Researcher: The target is a DUF433 domain-containing protein from the Patescibacteria group: MKSNIVKDPDILEGTPVVLGTRIPVSRILFLFKQGYTIDEISLEYPQLSEKIVASVLEEIAENYGSKTA

The starting antibody Fv, numbered sequentially along each chain, is: VH: QITLKESGPTLVKPTQTLTLTCSFSGFSLSTPGVEVGWIRQPPGKALEWLALINYKGHTLHTTSLKTRLTISKDTSKNQVVLTMTNMDPVDTATYYCARHTLLGDSVDHVFDIWGQGTTVTVSS VL: ELVLTQPPSVSAAPGQKVTISCSGSSSNSGIAEVSWYQQLPGTAPKLLIYDNSKRPSGIPDRFSGSKSGTSATLGITGLQTGDEADYYCGTRDSGSLNTVFGGGTELTVL

Backbone model:
Amino acid sequence: MKSNIVKDPDILEGTPVVLGTRIPVSRILFLFKQGYTIDEISLEYPQLSEKIVASVLEEIAENYGSKTA
Amino acid sequence: QITLKESGPTLVKPTQTLTLTCSFSGFSLSTPGVEVGWIRQPPGKALEWLALINYKGHTLHTTSLKTRLTISKDTSKNQVVLTMTNMDPVDTATYYCARHTLLGDSVDHVFDIWGQGTTVTVSS
Amino acid sequence: ELVLTQPPSVSAAPGQKVTISCSGSSSNSGIAEVSWYQQLPGTAPKLLIYDNSKRPSGIPDRFSGSKSGTSATLGITGLQTGDEADYYCGTRDSGSLNTVFGGGTELTVL
């Protein structure tokens, strides 16, 4: 599975962003933590499809799950 | 034409609760991605962001004042209400409401249209 | 906690150019897209620049903006007495989505 999270020194000083955008992954995480659904996050940031938002959240969950397992 | 206007008391006493209403026209808080925020400015001092409410009723508050602030909306009346408890003379300021929205090509939301402001004095 | 620092004041003669800086002080992230607001004496702020360098409709091109790293700059060329105002930078904190404004810069046209 290709990652939709990119660290590029030329984009927000290497802050993790969604591929093809300047939207920090931390913004998605913050909204999700506040109870936003995937479709609501996509409405807040129209550059982000529901598929892309879901992919970003899954990638984070897989990394956390791998470390705890 | 898009307008916002703040209304409420101009004088409150210390410890009282301030309630301000933002009445707006030319846009709706039912529109996805549209938000309304409150910003204050003490006399001769900088702008301070206070709070924000979006079209679904989700809210953000400045950290230092979070326990004192409540923001709510009535979408059918095109109104947003800010409540601030336990007022103190240091809270004397002009209070603005402003629309917070994506411009057509913007990466994130900005405060594109502001109300004229209402000056609130907190004095015994 | 993100803080945006601006010089308290700048000045220049009519027709000249000024720049106003805005520096972020967060140790863990760059600053996001910067907006600039003009506040003429006795009035509400008005959006001047968004997305670091873009102008909303009605803002003349003698107003410009740029961002490099954790710093943003507002440029004003062909300075006019009507440009005397306070100028604020603003951004959203990437972690909290809270808005942060700079301390403001008073522009005087001599």
């Amino acid at each position: 599975m290709k990652s939709n999270i990119v660290k590029d020194p030329d984009i927000l000083e290497g802050t993790p962003v969604v591929l093809g955008t300047r939207i920090p992954v931390s913004r998605i995480l913050f909204l999700f933590k506040q109870g936003y659904t995937i479709d609501e996050i996509s409405l807040e940031y129209p550059q982000l499809s529901e598929k892309i938002v879901a992919s970003v959240l899954e990638e984070i969950a897989e990394n956390y799950g791998s470390k705890t397992a | 034409q898009i307008t916002l206007k703040e209304s409420g008391p101009t004088l409150v006493k210390p410890t009282q609760t301030l309630t301000l209403t933002c009445s707006f026209s030319g846009f709706s808080l039912s529109t996805p991605g549209v938000e309304v925020g409150w910003i204050r400015q003490p006399p001769g001092k900088a702008l301070e962001w206070l709070a924000l409410i979006n079209y679904k009723g989700h809210t953000l508050h400045t950290t230092s004042l979070k326990t004192r602030l409540t923001i709510s909306k009535d979408t059918s009346k095109n109104q947003v209400v800010l409540t601030m408890t336990n007022m103190d003379p240091v809270d004397t300021a002009t209070y603005y409401c402003a629309r917070h929205t994506l411009l057509g090509d913007s990466v994130d939301h900005v405060f594109d249209i502001w109300g004229q402001g209402t000056t609130v004095t907190v004095s015994s | 906690e993100l803080v945006l620092t601006q010089p308290p004041s700048v000045s220049a003669a009519p027709g000249q150019k000024v720049t106003i800086s805005c520096s972020g002080s967060s140790s863990n992230s760059g600053i996001a897209e910067v907006s600039w607001y003009q506040q003429l004496p006795g009035t509400a702020p008005k959006l001047l620049i968004y997305d670091n360098s873009k102008r909303p409709s009605g803002i003349p091109d003698r107003f410009s903006g740029s961002k490099s790293g954790t710093s943003a700059t507002l440029g004003i060329t062909g300075l006019q007495t009507g440009d005397e105002a306070d100028y604020y930078c603003g951004t959203r904190d990437s972690g909290s989505l809270n808005t942060v404004f700079g301390g403001g810069t008073e522009l005087t046209v001599l």

Modeller: Every structure and effect on binding described here comes from computation, and none from measurement.

Researcher: The first step is heavy-chain L102R, in CDR-H3. What does it do?

Modeller: It is predicted to strengthen binding, and it is kept. Arg102 hydrogen-bonds to the backbone of target Glu44 and rests against target Tyr45. The starting antibody cannot be placed reliably on the target, so there are no leucine contacts to compare.

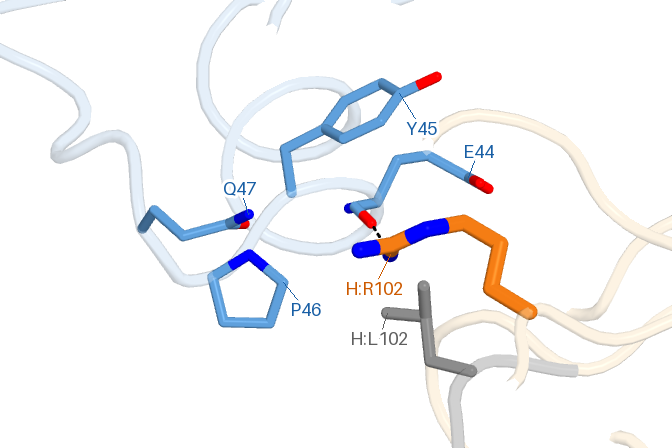
Heavy-chain L102R near target Glu44 and Tyr45, with the old side chain gray, the new one orange and target residues blue. Here and below, any dashes link polar atoms that lie close in one sampled model; the description keeps to bonds found in a majority of the models.

Researcher: And heavy-chain D108S, in the same loop?

Modeller: Predicted binding is far weaker, so Asp108 stays. The aspartate forms a salt bridge with target Arg27, whereas the serine variant has no dependable binding orientation. That charge pair may help position the loop.

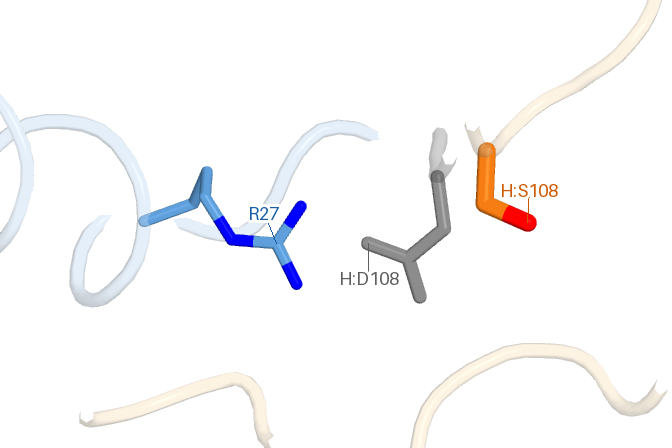
Heavy-chain D108S, overlaid on the earlier design's pose beside target Arg27.

Researcher: What about heavy-chain K56Q, in CDR-H2?

Modeller: That variant is predicted to bind much more tightly and becomes the best design so far. Lysine lies against target Glu40; glutamine keeps that contact and adds a hydrogen bond to the Glu40 backbone. Heavy-chain Tyr55 also gains a bond to the backbone of target Glu44, and heavy-chain Arg102 a salt bridge to its side chain, though heavy-chain Val107 loses a backbone bond to target Tyr45. The neutral amide seems to seat the loop better against this helix.

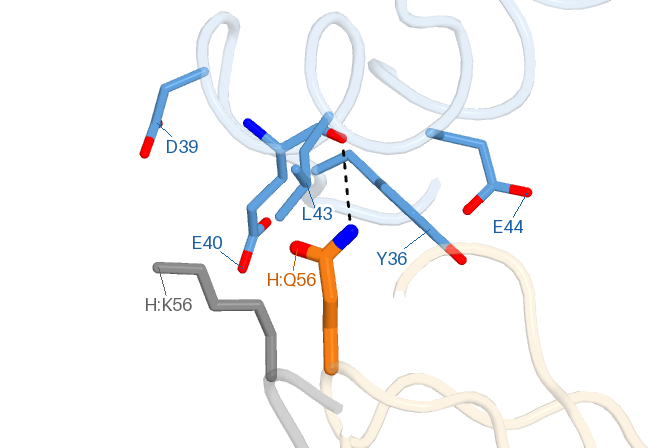
Heavy-chain K56Q with target Tyr36, Glu40, Leu43 and Glu44.

Researcher: How does light-chain A32L, in CDR-L1, fare?

Modeller: It is predicted to stabilize the complex and is carried forward. Alanine makes no consistent contact, while leucine reaches target Thr15 and Pro24. The longer nonpolar side chain probably covers surface that a methyl group leaves exposed.

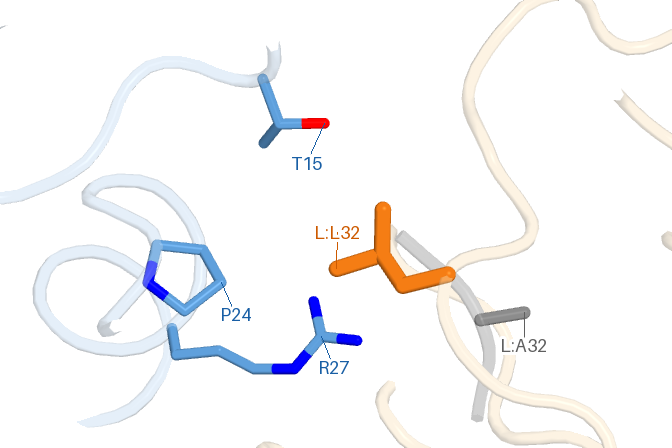
Light-chain A32L with target Thr15, Pro24 and Arg27.

Researcher: Back in CDR-H2, what happens with heavy-chain H58S?

Modeller: It is predicted to weaken binding greatly, and His58 is retained. Histidine sits against target Tyr36 and Glu40 and hydrogen-bonds to the latter. Serine only grazes Tyr36, and heavy-chain Gln56 loses its bond to the target backbone. Serine is polar too, but apparently too short to replace the ring.

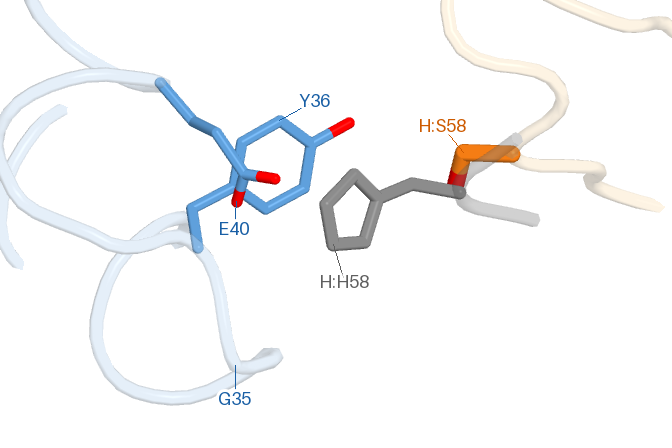
Heavy-chain H58S with target Gly35, Tyr36 and Glu40.

Researcher: And heavy-chain L60H, two residues along?

Modeller: Predicted binding is weaker, so leucine stays. Histidine gains a hydrogen bond to target Tyr36 but gives up leucine's contact with target Phe30. Covering that hydrophobic ring appears to be worth more than the new polar bond.

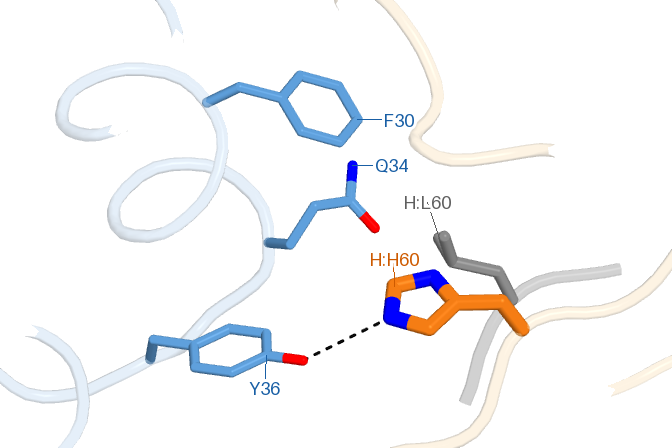
Heavy-chain L60H with target Phe30, Gln34 and Tyr36.

Researcher: What if heavy-chain H58K comes together with light-chain L97P, in CDR-L3?

Modeller: The pair is predicted to be strongly deleterious, and neither is kept. Lys58 still touches target Tyr36 and replaces histidine's hydrogen bond to target Glu40 with a salt bridge. Pro97 keeps leucine's contact with target Phe30 but loses target Arg27. Heavy-chain Tyr55 and Gln56 both lose their bonds to the target backbone. Either substitution, or both, could be responsible.

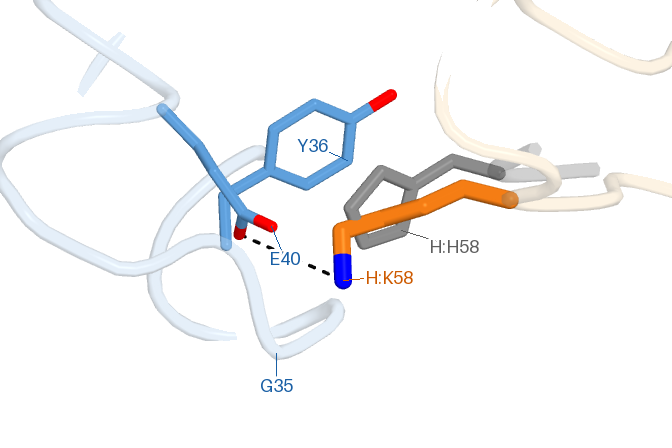
Heavy-chain H58K with target Gly35, Tyr36 and Glu40.

Researcher: The next step pairs heavy-chain R102M with light-chain L97W. What comes of it?

Modeller: Together they are predicted to strengthen binding, and both enter the best design so far. Met102 still lies against target Glu44 and Tyr45, without arginine's salt bridge and hydrogen bond. Trp97 covers target Arg27 and Phe30, as leucine does, and extends to target Pro24. Heavy-chain Val107 shifts from target Leu12 and Pro24 to Arg22, Ile23 and Tyr45. Broader packing may outweigh the lost polar bonds, but neither substitution can be credited alone.

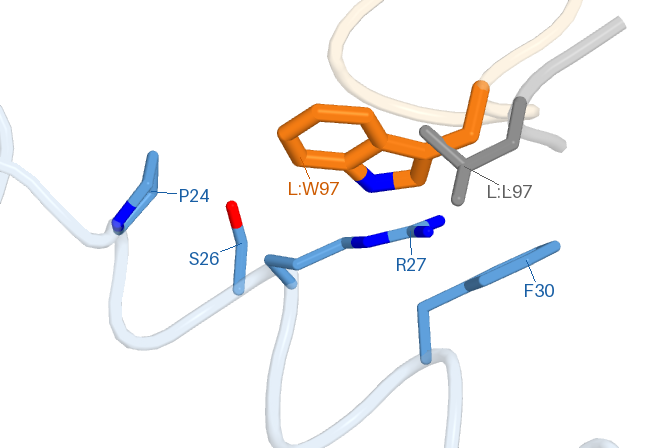
Light-chain L97W with target Pro24, Ser26, Arg27 and Phe30.

Researcher: What does light-chain W97F do from there?

Modeller: It is predicted to destabilize the complex substantially, so Trp97 remains. Phenylalanine keeps target Arg27 and Phe30 but touches Ser26 in place of Pro24, and several heavy-chain contacts disappear. This suggests that the reach of tryptophan's double ring matters, beyond simply being aromatic.

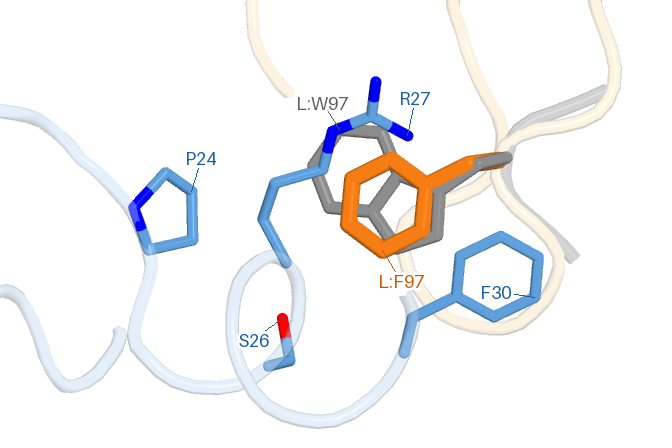
Light-chain W97F with target Pro24, Ser26, Arg27 and Phe30.

Researcher: And heavy-chain T59S, in CDR-H2?

Modeller: It is predicted to be neutral, and threonine is left in place. Both residues merely brush target Gln34, so threonine's extra methyl group probably does little at the interface.

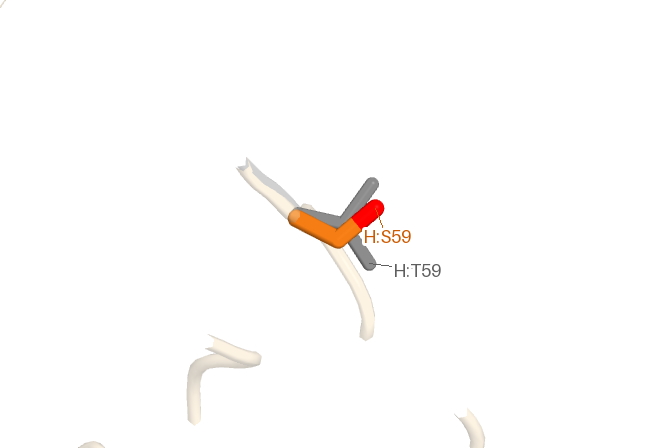
Heavy-chain T59S, with no target residue near enough to be drawn.

Researcher: What about heavy-chain Q56K, which restores the starting residue?

Modeller: This variant is predicted to bind much more weakly, and Gln56 stays. Lysine now touches target Tyr36 and forms a salt bridge with target Glu40, but glutamine's bond to the Glu40 backbone is gone. Heavy-chain Tyr55 also loses target Leu43 and its bond to the Glu44 backbone. Both comparisons at this position suggest that the backbone bonds count for more than an opposite charge.

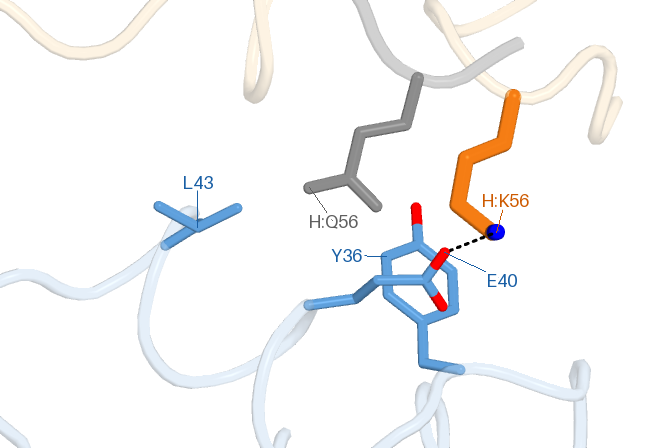
Heavy-chain Q56K with target Tyr36, Glu40 and Leu43.

Researcher: How about heavy-chain E35R, in CDR-H1, with light-chain W97L?

Modeller: Predicted binding is far weaker, and both are dropped. Glu35 sits near the like charge of target Glu44, so a reversal might look helpful, but the step also removes the tryptophan spanning target Pro24, Arg27 and Phe30. The variant cannot be positioned with confidence, leaving no new contacts to tell the two effects apart.

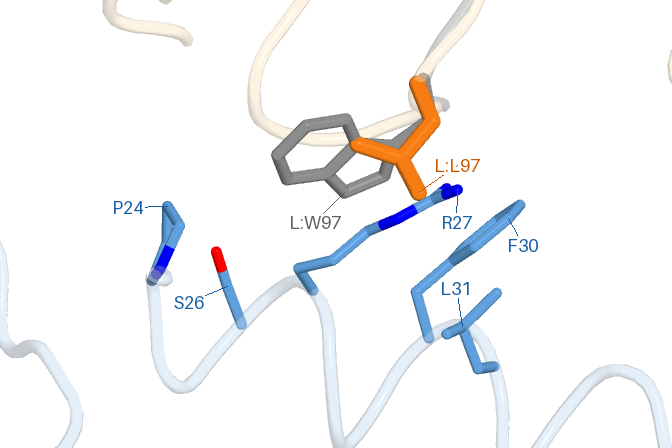
Light-chain W97L, overlaid on the earlier design's pose beside target Pro24, Arg27 and Phe30.

Researcher: Returning to CDR-L1, what does light-chain L32H do?

Modeller: It is predicted to weaken binding sharply, so Leu32 is kept. By now leucine only skims target Leu12 and Pro24, and histidine finds no lasting contact. Heavy-chain Gln56, Met102 and Val107 each lose an interaction, but the small local change does not explain so large an effect.

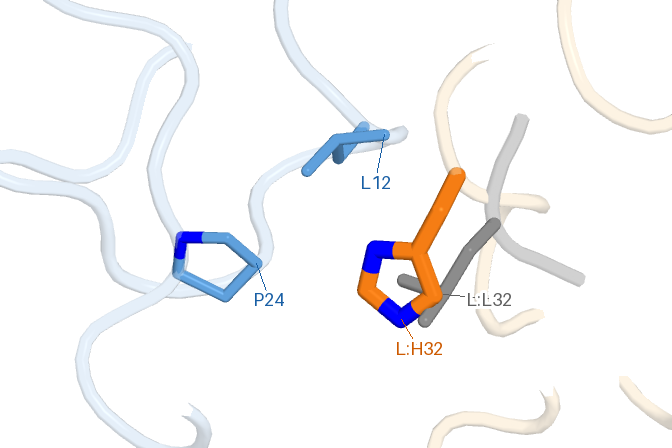
Light-chain L32H with target Leu12 and Pro24.

Researcher: And light-chain S94N, in CDR-L3?

Modeller: Predicted binding is essentially unchanged, and serine stays. Asparagine hydrogen-bonds to target Ser26, which serine hardly reaches. The new bond may only repay the cost of displacing water.

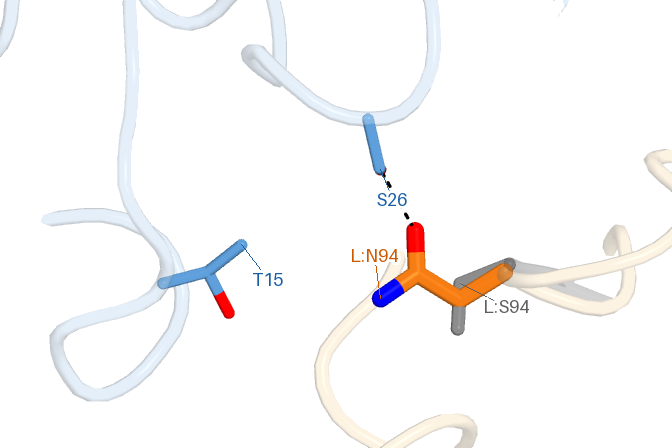
Light-chain S94N with target Thr15 and Ser26.

Researcher: What happens with heavy-chain M102Y, in CDR-H3?

Modeller: It is predicted to be deleterious, so Met102 remains. Tyrosine keeps methionine's contacts with target Glu44 and Tyr45 and adds a hydrogen bond to Glu44. However, heavy-chain Val107 loses target Ile23 and Tyr45. The rigid ring may disturb the rest of the loop where a flexible side chain can adapt.

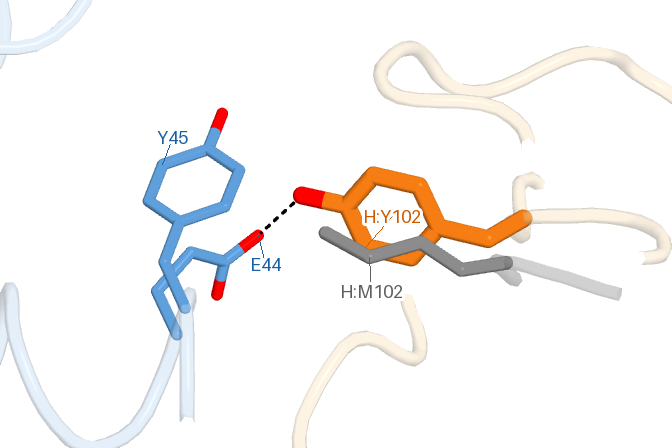
Heavy-chain M102Y with target Glu44 and Tyr45.

Researcher: And light-chain L32D, in CDR-L1?

Modeller: It is predicted to destabilize the complex greatly and is not kept. Aspartate loses leucine's light touch on target Leu12 and Pro24. Heavy-chain Asp108 gains a salt bridge to target Arg27, but heavy-chain Pro32 loses target Leu43 and heavy-chain Gln56 its backbone bond. A charge plausibly suits this nonpolar patch poorly, though the local contacts again leave the size unexplained.

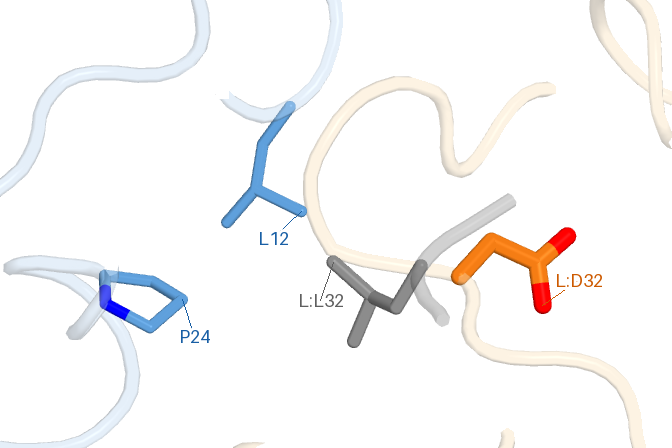
Light-chain L32D with target Leu12 and Pro24.

Researcher: Which design is best overall?

Modeller: The one carrying heavy-chain K56Q and L102M with light-chain A32L and L97W. It is predicted to bind far more tightly than the start, with a confidently modelled interface.

Its sequence is: VH: QITLKESGPTLVKPTQTLTLTCSFSGFSLSTPGVEVGWIRQPPGKALEWLALINYQGHTLHTTSLKTRLTISKDTSKNQVVLTMTNMDPVDTATYYCARHTMLGDSVDHVFDIWGQGTTVTVSS VL: ELVLTQPPSVSAAPGQKVTISCSGSSSNSGILEVSWYQQLPGTAPKLLIYDNSKRPSGIPDRFSGSKSGTSATLGITGLQTGDEADYYCGTRDSGSWNTVFGGGTELTVL

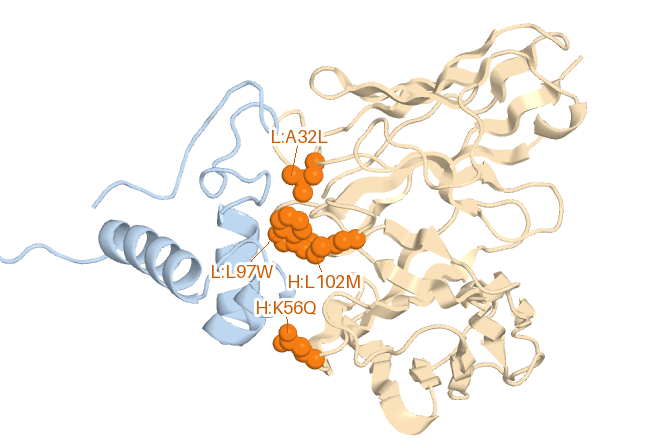
The whole final complex, with the target pale blue, the binder pale orange and side chains that differ from the start as orange spheres.

Researcher: What does this target want from a binder?

Modeller: Along the target's acidic stretch at Glu40 and Glu44, the predictions favor well-placed hydrogen bonds from heavy-chain Tyr55, Gln56 and His58, the first two reaching the target backbone. At heavy-chain 102, they favor a long, flexible side chain such as methionine against target Glu44 and Tyr45.

Elsewhere they favor hydrophobic cover: light-chain Trp97 across target Pro24, Arg27 and Phe30, heavy-chain Leu60 on target Phe30, and light-chain Leu32 near target Pro24. They also support keeping heavy-chain Asp108. Heavy-chain Val107 nestles against target Arg22, Ile23 and Tyr45, while light-chain Glu33 and Lys67 form salt bridges with target Arg22 and Glu13 respectively, although no step tests those three positions.

The predictions argue against shrinking heavy-chain His58 or light-chain Trp97, making either of those leucines polar, or placing lysine at heavy-chain 56. A new hydrogen bond or salt bridge tends to bring no predicted gain when it costs existing packing or bonds to the target backbone.